# Reshaping an antibody against a HicB-like antitoxin

This site asks a binder to cover exposed nonpolar side chains while accommodating the acidic groups around them, across both strands and helices. The target is a HicB-like antitoxin domain-containing protein from Enterobacterales, possibly a single domain of it, and the binder is an antibody Fv. Structures and outcomes alike are computed, not measured, with each effect drawn from comparing modelled interfaces.

Target sequence: MLYPAFIEIDTDGTASGWFPDVDGCIFAGKDIDEACADAASAIRAHFEALVENELKIPAPKPMQEHIIANAAEYTGGQWAVINVDGNQVN

Starting design: VH: QVHLVQSGSELKKPGASVKVSCKASGYTFTDSIMKWVRQAPGQGLEWMGWINPKIGLPAYAQGFTGRFVFSLDTSVDTAFLEISSLKTEDTGIYYCATAGGEELLRKGLDRFALDVWGRGTLVTVSS VL: QSVLTQPPSASGTPGQSVNISCSGSSSDTVIILVYWYQQLPGTAPKLLIYRNRKRPSGVPDRFSGSKSDTSASLAISGLRSEDEADYYCATLLGSKSELLFGGGTKLTVL

Here is the predicted structure of the unmutated complex.
Amino acid sequence: MLYPAFIEIDTDGTASGWFPDVDGCIFAGKDIDEACADAASAIRAHFEALVENELKIPAPKPMQEHIIANAAEYTGGQWAVINVDGNQVN
Amino acid sequence: QVHLVQSGSELKKPGASVKVSCKASGYTFTDSIMKWVRQAPGQGLEWMGWINPKIGLPAYAQGFTGRFVFSLDTSVDTAFLEISSLKTEDTGIYYCATAGGEELLRKGLDRFALDVWGRGTLVTVSS
Amino acid sequence: QSVLTQPPSASGTPGQSVNISCSGSSSDTVIILVYWYQQLPGTAPKLLIYRNRKRPSGVPDRFSGSKSDTSASLAISGLRSEDEADYYCATLLGSKSELLFGGGTKLTVL
Repeated sequence: MLYPAFIEIDTDGTASGWFPDVDGCIFAGKDIDEACADAASAIRAHFEALVENELKIPAPKPMQEHIIANAAEYTGGQWAVINVDGNQVN
Repeated sequence: QVHLVQSGSELKKPGASVKVSCKASGYTFTDSIMKWVRQAPGQGLEWMGWINPKIGLPAYAQGFTGRFVFSLDTSVDTAFLEISSLKTEDTGIYYCATAGGEELLRKGLDRFALDVWGRGTLVTVSS
Repeated sequence: QSVLTQPPSASGTPGQSVNISCSGSSSDTVIILVYWYQQLPGTAPKLLIYRNRKRPSGVPDRFSGSKSDTSASLAISGLRSEDEADYYCATLLGSKSELLFGGGTKLTVL
């Protein structure tokens, strides 16, 4: 399943972000490449914890729905899409 | 309004136990992680860790992995901090806090943006 | 061992500006996400700044945050007597499971 992630880059090149569909899942890195790697790791760890406790994995919404619902929060940054295979969480 | 109501002051002797409560209202209790912060007298803020009320999973900062236990009762929207084998250096104010002041923050945009705080519970440990 | 260092005190006069610094102590202390808290005497902390420079609703724009990869700064312009408080920076440790607070800065408004 494809999850949109919003990434902010500070003036010193460090990056951080969150998944609009996954409450409390944030990520960060020294640059955008590291932040994207951390995003993939963070969401997979989050979903593994949900599955281990028999909780539902949140479904992703289209990126455009988030932009329309809260346009002010999604300015000045970049979007990425993180692929999380629903079967990877054993 | 999001509110966190903490239990009253405690006076304890070394070796005893204490259980501090933090009752949440004004939001769905399982939607936001509960965080605990200590402040020793005349000292700064110290992160203790958090508990995820959706799954009941605690995480403890270094230095709080032994005598400190976070727990929940989701039937009454209440988080608990229990401290066993109390020492005099455990004296301080214990705060609960969550990200719940704005709907965007409460929905976990940033779980470390602690914009709603309890008033704190003073725990005094003296012989 | 990671440490955030703040000056123990700062001062200013009404109407002026003050900066409160927050510094990492080692090469392993990269500051990526920064939070600032105000603690008025006898009260619980209040969030001023999250994610380096964002203000919660109700925090006036005379409070602003900035950072580099080794340090952060809280700027307070138009200083008022009610700004007299303790100020704490905080950052995420590399695991993002722990928040590290600075030692705090006591701001006096003269």

H: and L: mark the binder's heavy and light chains, and unprefixed residues belong to the target. Numbering is sequential along each chain.

## Round 1

The mutation is I to T at position H:55, in CDR-H2, where isoleucine rests against N53 and L55. If it goes ahead, the starting design is predicted to be outperformed as a binder, so it is kept.

H:T55 retains L55. H:L57 now reaches N53 and L55, while H:K54 leaves L55. The smaller residue may let the loop settle differently.

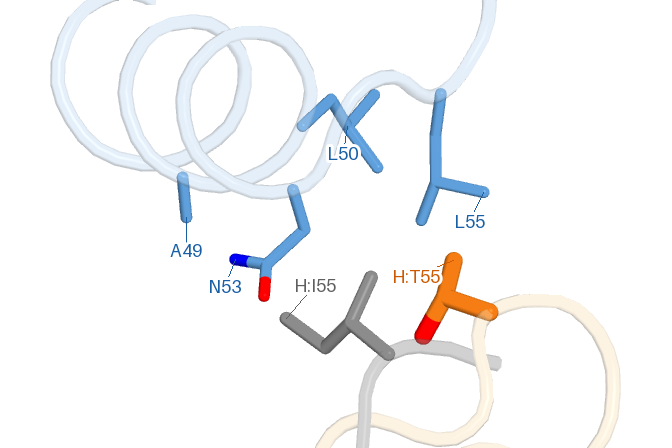
I to T at position H:55, with the old side chain gray, the new one orange, and target residues A49, L50, N53 and L55 blue. Throughout, dashed lines are the polar contacts of just the one model drawn; the text counts only contacts that most of the models share.

## Round 2

I to N at position L:32 changes a CDR-L1 residue lying across T14, A28 and G29. Against the target, this makes for a far worse predicted binder, and it is dropped.

The complex cannot be placed reliably. An amide probably pays to shed water on this largely nonpolar strand surface and gets little back.

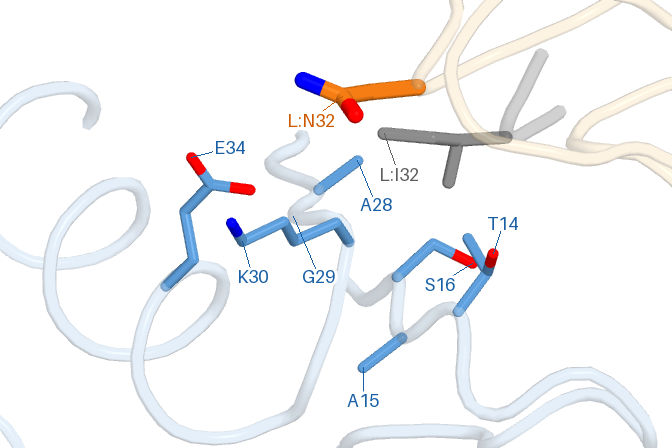
I to N at position L:32, shown with T14, A28, G29 and their neighbors.

## Round 3

This round combines T to V at position H:55, L to Q at H:57 and I to H at L:32. Both original heavy-chain residues touch L55, H:L57 also meets N53, and L:I32 covers T14, A28 and G29. The variant is modelled as a far worse binder than the best design so far and is discarded.

No dependable arrangement emerges. Another polar residue at L:32 is a likely contributor, though the mutations are not separated.

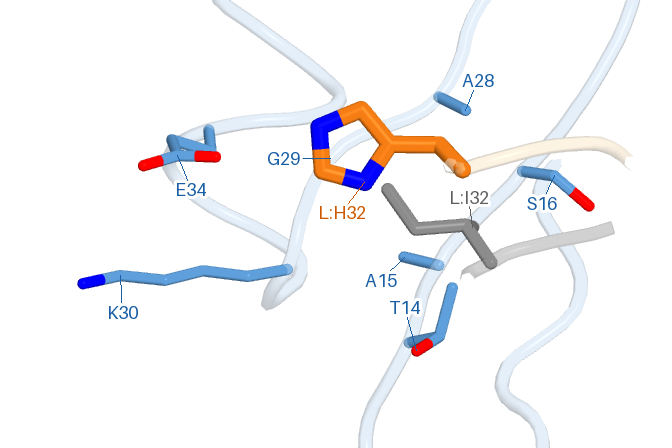
I to H at position L:32, with T14, A28 and G29 among the target residues.

## Round 4

E to R at position H:103 reverses a CDR-H3 charge that grazes E73. Per the model, binding moves neither up nor down to any clear degree, and H:E103 stays.

Arginine only brushes N70 and E73, and H:L57 loses L55. The position seems too peripheral for its charge to matter much.

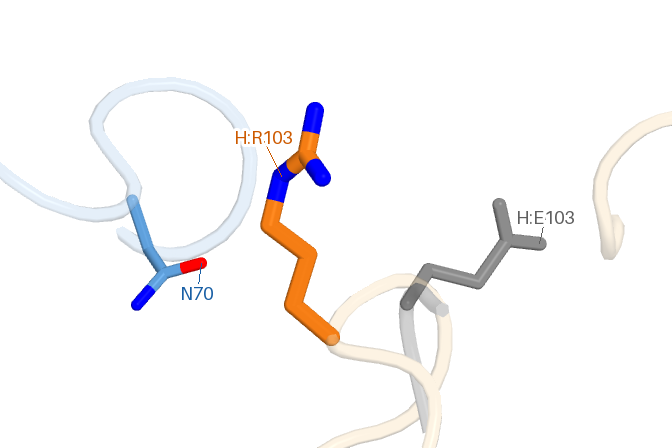
E to R at position H:103 near N70, with the old binder laid onto the new pose.

## Round 5

The mutations are I to Q at position H:33, I to Q at L:32 and K to H at L:96. H:I33 skims G24, L:I32 covers its strand patch, and L:K96 lightly touches A28 and D38. If they go ahead, the best design so far is expected to remain much the better binder, so none is kept.

The pose is again uncertain, consistent with a dislike of polarity at L:32, although the other changes may contribute.

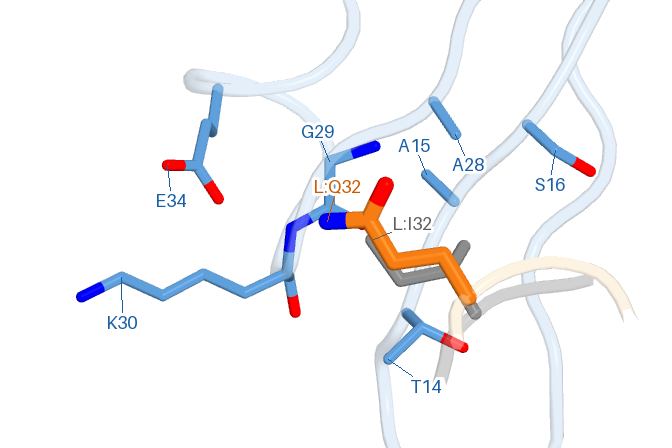
I to Q at position L:32, shown with T14, A28, G29 and nearby residues.

## Round 6

I to T at position L:31 alters a CDR-L1 residue with no lasting target contact. It makes for a worse binder in the prediction and is set aside.

Threonine has no lasting contact either, so the contacts do not explain the loss.

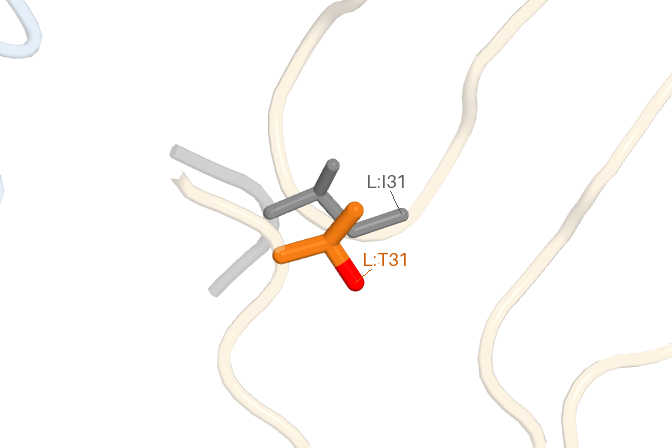
I to T at position L:31, with no target residue close enough to draw.

## Round 7

L to I at position H:109 moves the branch point of a CDR-H3 side chain resting on W18. The variant is computed to be about as good a binder as the best design so far, which keeps its leucine.

Isoleucine holds W18 and adds E73. Either aliphatic shape apparently suits the indole ring.

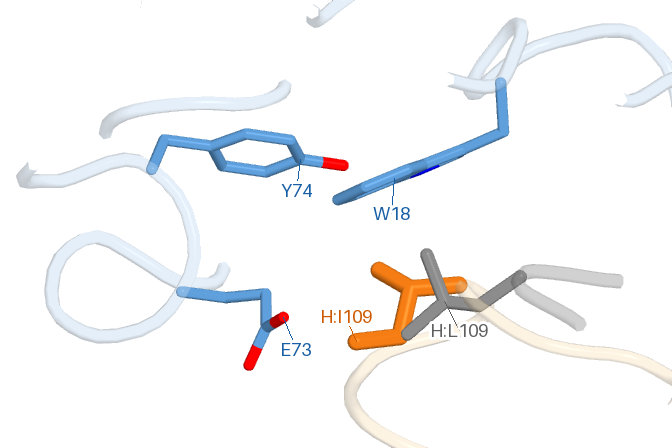
L to I at position H:109, with W18, E73 and Y74.

## Round 8

The mutations are L to I at position H:57, L to M at H:109, I to W at L:32 and L to I at L:33. The old residues touch, respectively, N53 and L55; W18; T14, A28 and G29; and S16. Per the model, binding moves downward, and the set is rejected.

All retain their partners and L:W32 adds K30, but H:R111 loses its hydrogen bond to the G24 backbone. Altered shapes may disturb the fit even when nonpolar character is preserved.

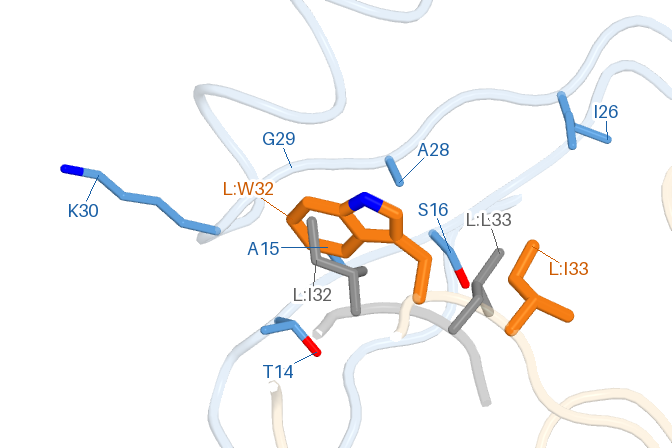
I to W at position L:32 and L to I at L:33, with target residues including T14, S16, A28 and K30.

## Round 9

This round makes L to F at position H:57, G to S at H:108, R to G at H:111 and R to Q at L:51. H:L57 touches N53 and L55, while H:G108 and H:R111 hydrogen-bond to the G24 backbone. L:R51 forms a salt bridge with E8, hydrogen-bonds to S16 and leans on W18. If these go ahead, the best design so far is predicted to remain the better binder, so it stands.

The pose shifts. H:F57 adds H46, A49 and L50, and H:S108 meets W18, but both G24 bonds disappear and L:Q51 only grazes E8. H:D110 also approaches the like-charged E73. These polar costs plausibly outweigh the added packing.

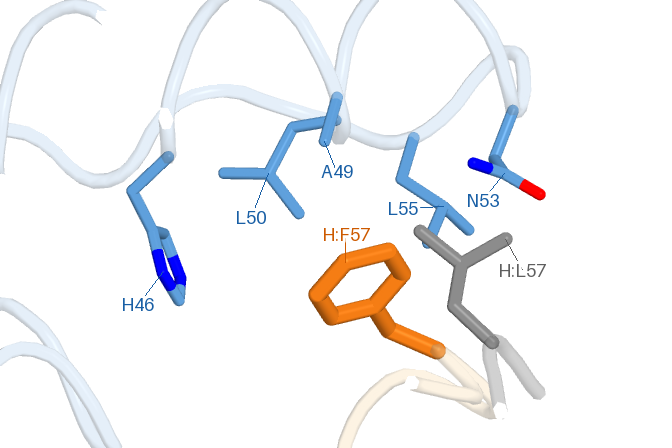
L to F at position H:57, with H46, A49, L50, N53 and L55.

## Round 10

The mutations are R to K at position H:111, I to L at both L:31 and L:32, and R to L at L:51. H:R111 bonds to G24, L:I31 has no regular partner, L:I32 covers its strand patch, and L:R51 engages E8, S16 and W18. Together they make for a far worse modelled binder and are dropped.

No trustworthy pose results. Leucine cannot replace the polar interactions of L:R51, and L:31 has already proved sensitive, so either could contribute.

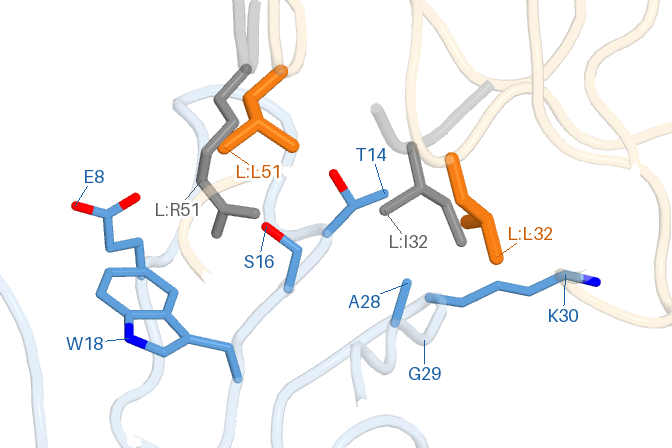
I to L at position L:32 and R to L at L:51, with target residues including E8, S16, W18 and A28.

## Round 11

R to K at position H:111 and I to L at L:32 return, now with L to S at H:57 and L to F at H:109. The old residues contact G24, the strand patch, N53 and L55, and W18, respectively. The variant is predicted to bind about as well as the best design so far and is not adopted.

H:K111, L:L32 and H:F109 preserve those contacts, while H:S57 merely skims N53. This points toward L:31 or L:51 as the trouble in round 10.

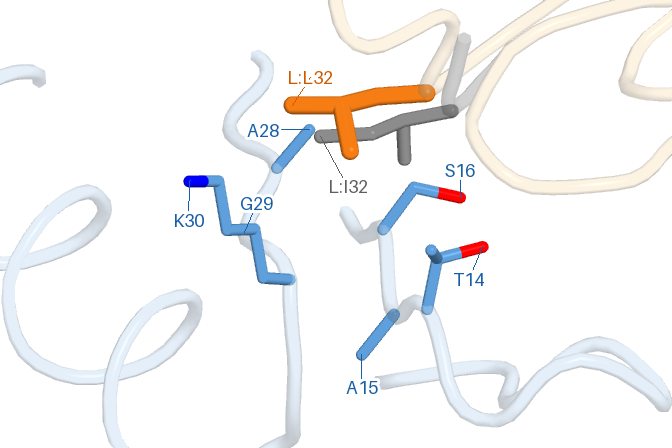
I to L at position L:32, with T14, A28, G29 and adjacent residues.

## Round 12

The mutations are T to I at position H:55, G to S at H:108 and V to S at L:30. H:T55 touches L55, H:G108 bonds to G24 backbone to backbone, and L:V30 currently lacks a steady partner. Per the model, binding moves downward, and nothing carries forward.

H:I55 retains L55, H:S108 meets W18 and L:S30 brushes K30. The pose shifts, separating H:L109 from W18, L:I32 from T14 and L:N52 from D10. Both variants containing H:S108 shift, which casts suspicion on it, but undoing round 1 may also cost something.

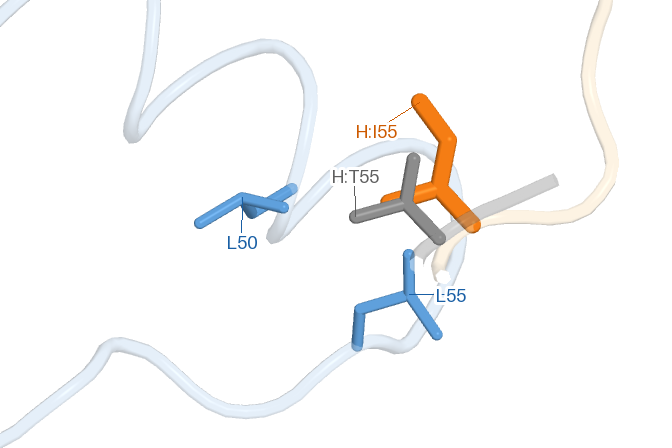
T to I at position H:55, with L50 and L55.

## Round 13

This round makes I to F at position H:33, A to I at H:113 and K to S at L:96. H:I33 grazes G24, H:A113 has no lasting contact, and L:K96 skims A28 and D38. If they go ahead, the best design so far is expected to be outperformed, so all are kept.

H:F33 lies against D23 and G24, while H:I113 and L:S96 have no steady partners. Elsewhere, H:R111 reaches I26 and L:K67 gains a salt bridge with D10. The larger ring may fill a gap, though its contribution is not isolated.

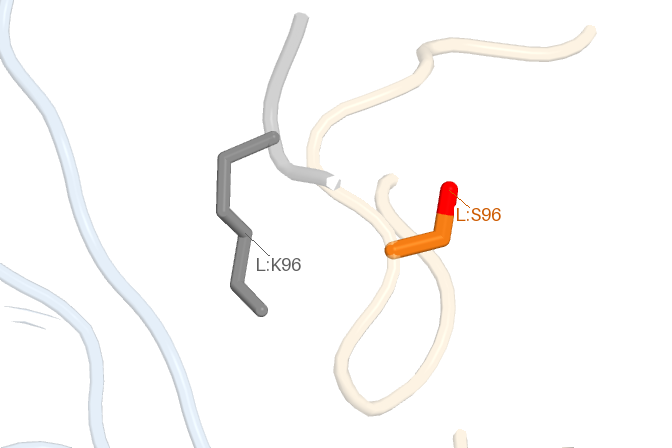
K to S at position L:96, with the old binder laid onto the new pose and no target residue close enough to draw.

## Round 14

G to P at position H:108 replaces a glycine that by now only brushes W18 and I26. Against the target, this makes for a better predicted binder, and it is kept.

Proline sits against W18. H:L57 gains H46 and A49, and H:N52 hydrogen-bonds to D23. Lost are the H:K54 salt bridge with D23, the H:T55 contact with L55 and the H:R111 bond to G24. Unlike serine, proline offers a nonpolar ring and restrains the backbone, and either may help.

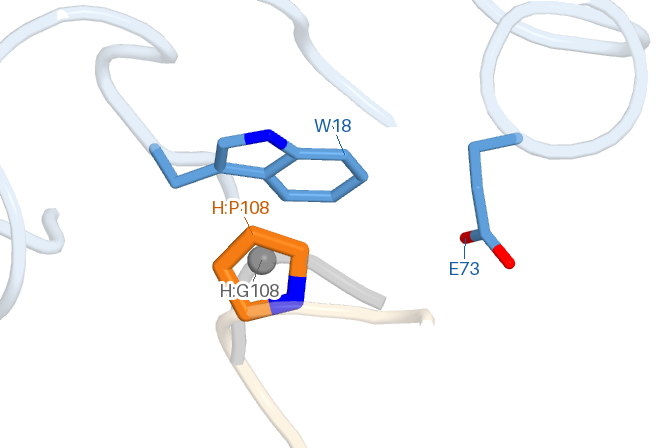
G to P at position H:108, with W18 and E73.

## Round 15

The mutations are P to A at position H:53, A to G at H:99, R to Y at H:106 and K to S at H:107. The first two sites have no regular target contact. H:R106 forms a salt bridge with E73, while H:K107 pairs with E8 and E73 and touches W18. The variant is modelled as a better binder than the best design so far and replaces it.

Those salt bridges vanish, as does the H:N52 bond to D23. H:S107 skims W18 and E73, and the other new residues have no steady contacts. H:P58 gains N53, H:L109 trades I26 for S16 and G17, and H:F112 leaves G24. The loops may be reseating, but the contacts do not clearly explain the gain.

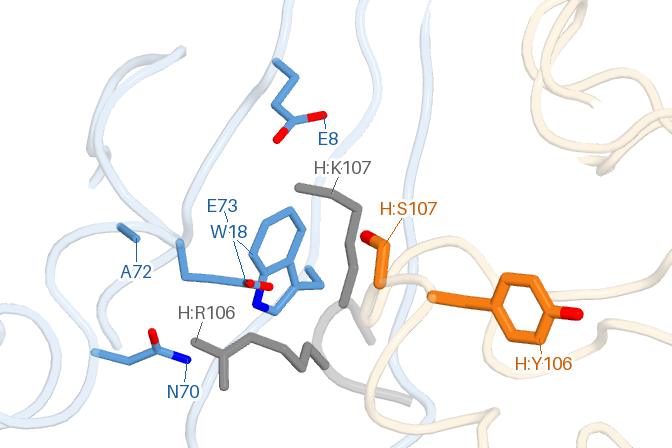
K to S at position H:107 and R to Y at H:106, with E8, W18, N70, A72 and E73.

## What the target asks of a binder

The overall best design carries the mutations of rounds 1, 13, 14 and 15. It is predicted to bind far better than the start, with a confidently modelled interface.

Final design: VH: QVHLVQSGSELKKPGASVKVSCKASGYTFTDSFMKWVRQAPGQGLEWMGWINAKTGLPAYAQGFTGRFVFSLDTSVDTAFLEISSLKTEDTGIYYCATGGGEELLYSPLDRFILDVWGRGTLVTVSS VL: QSVLTQPPSASGTPGQSVNISCSGSSSDTVIILVYWYQQLPGTAPKLLIYRNRKRPSGVPDRFSGSKSDTSASLAISGLRSEDEADYYCATLLGSSSELLFGGGTKLTVL

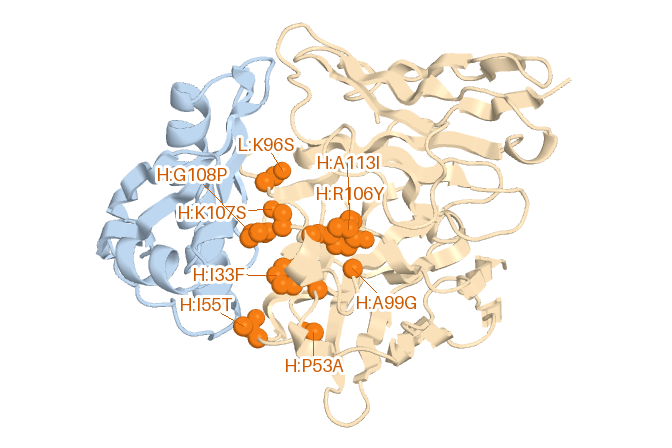
The final complex, with the target pale blue, the binder pale orange and side chains that differ from the start as orange spheres.

The predictions favor broad nonpolar coverage. H:P108 and H:L109 cover W18, H:F112 and L:L92 meet I26, and H:F33 lies over D23 and G24. H:L57 spans the helix from H46 to N53 and reaches L55. At L:32, a medium-sized aliphatic side chain suits T14, A28 and G29, whereas H:109 appears to accept several hydrophobic shapes. Only H:T55 and H:P108 are shown to help individually.

Around this packing, the favored design pairs basic side chains with particular acids: H:R111 with D23, L:R53 with D10, and L:K67 with D10 and D12. Positive charge near E73 appears dispensable.

The predictions argue against polar residues at L:32 and threonine at L:31. Less certainly, since these changes come only in combinations, they disfavor serine at H:108 and removing the arginine at L:51.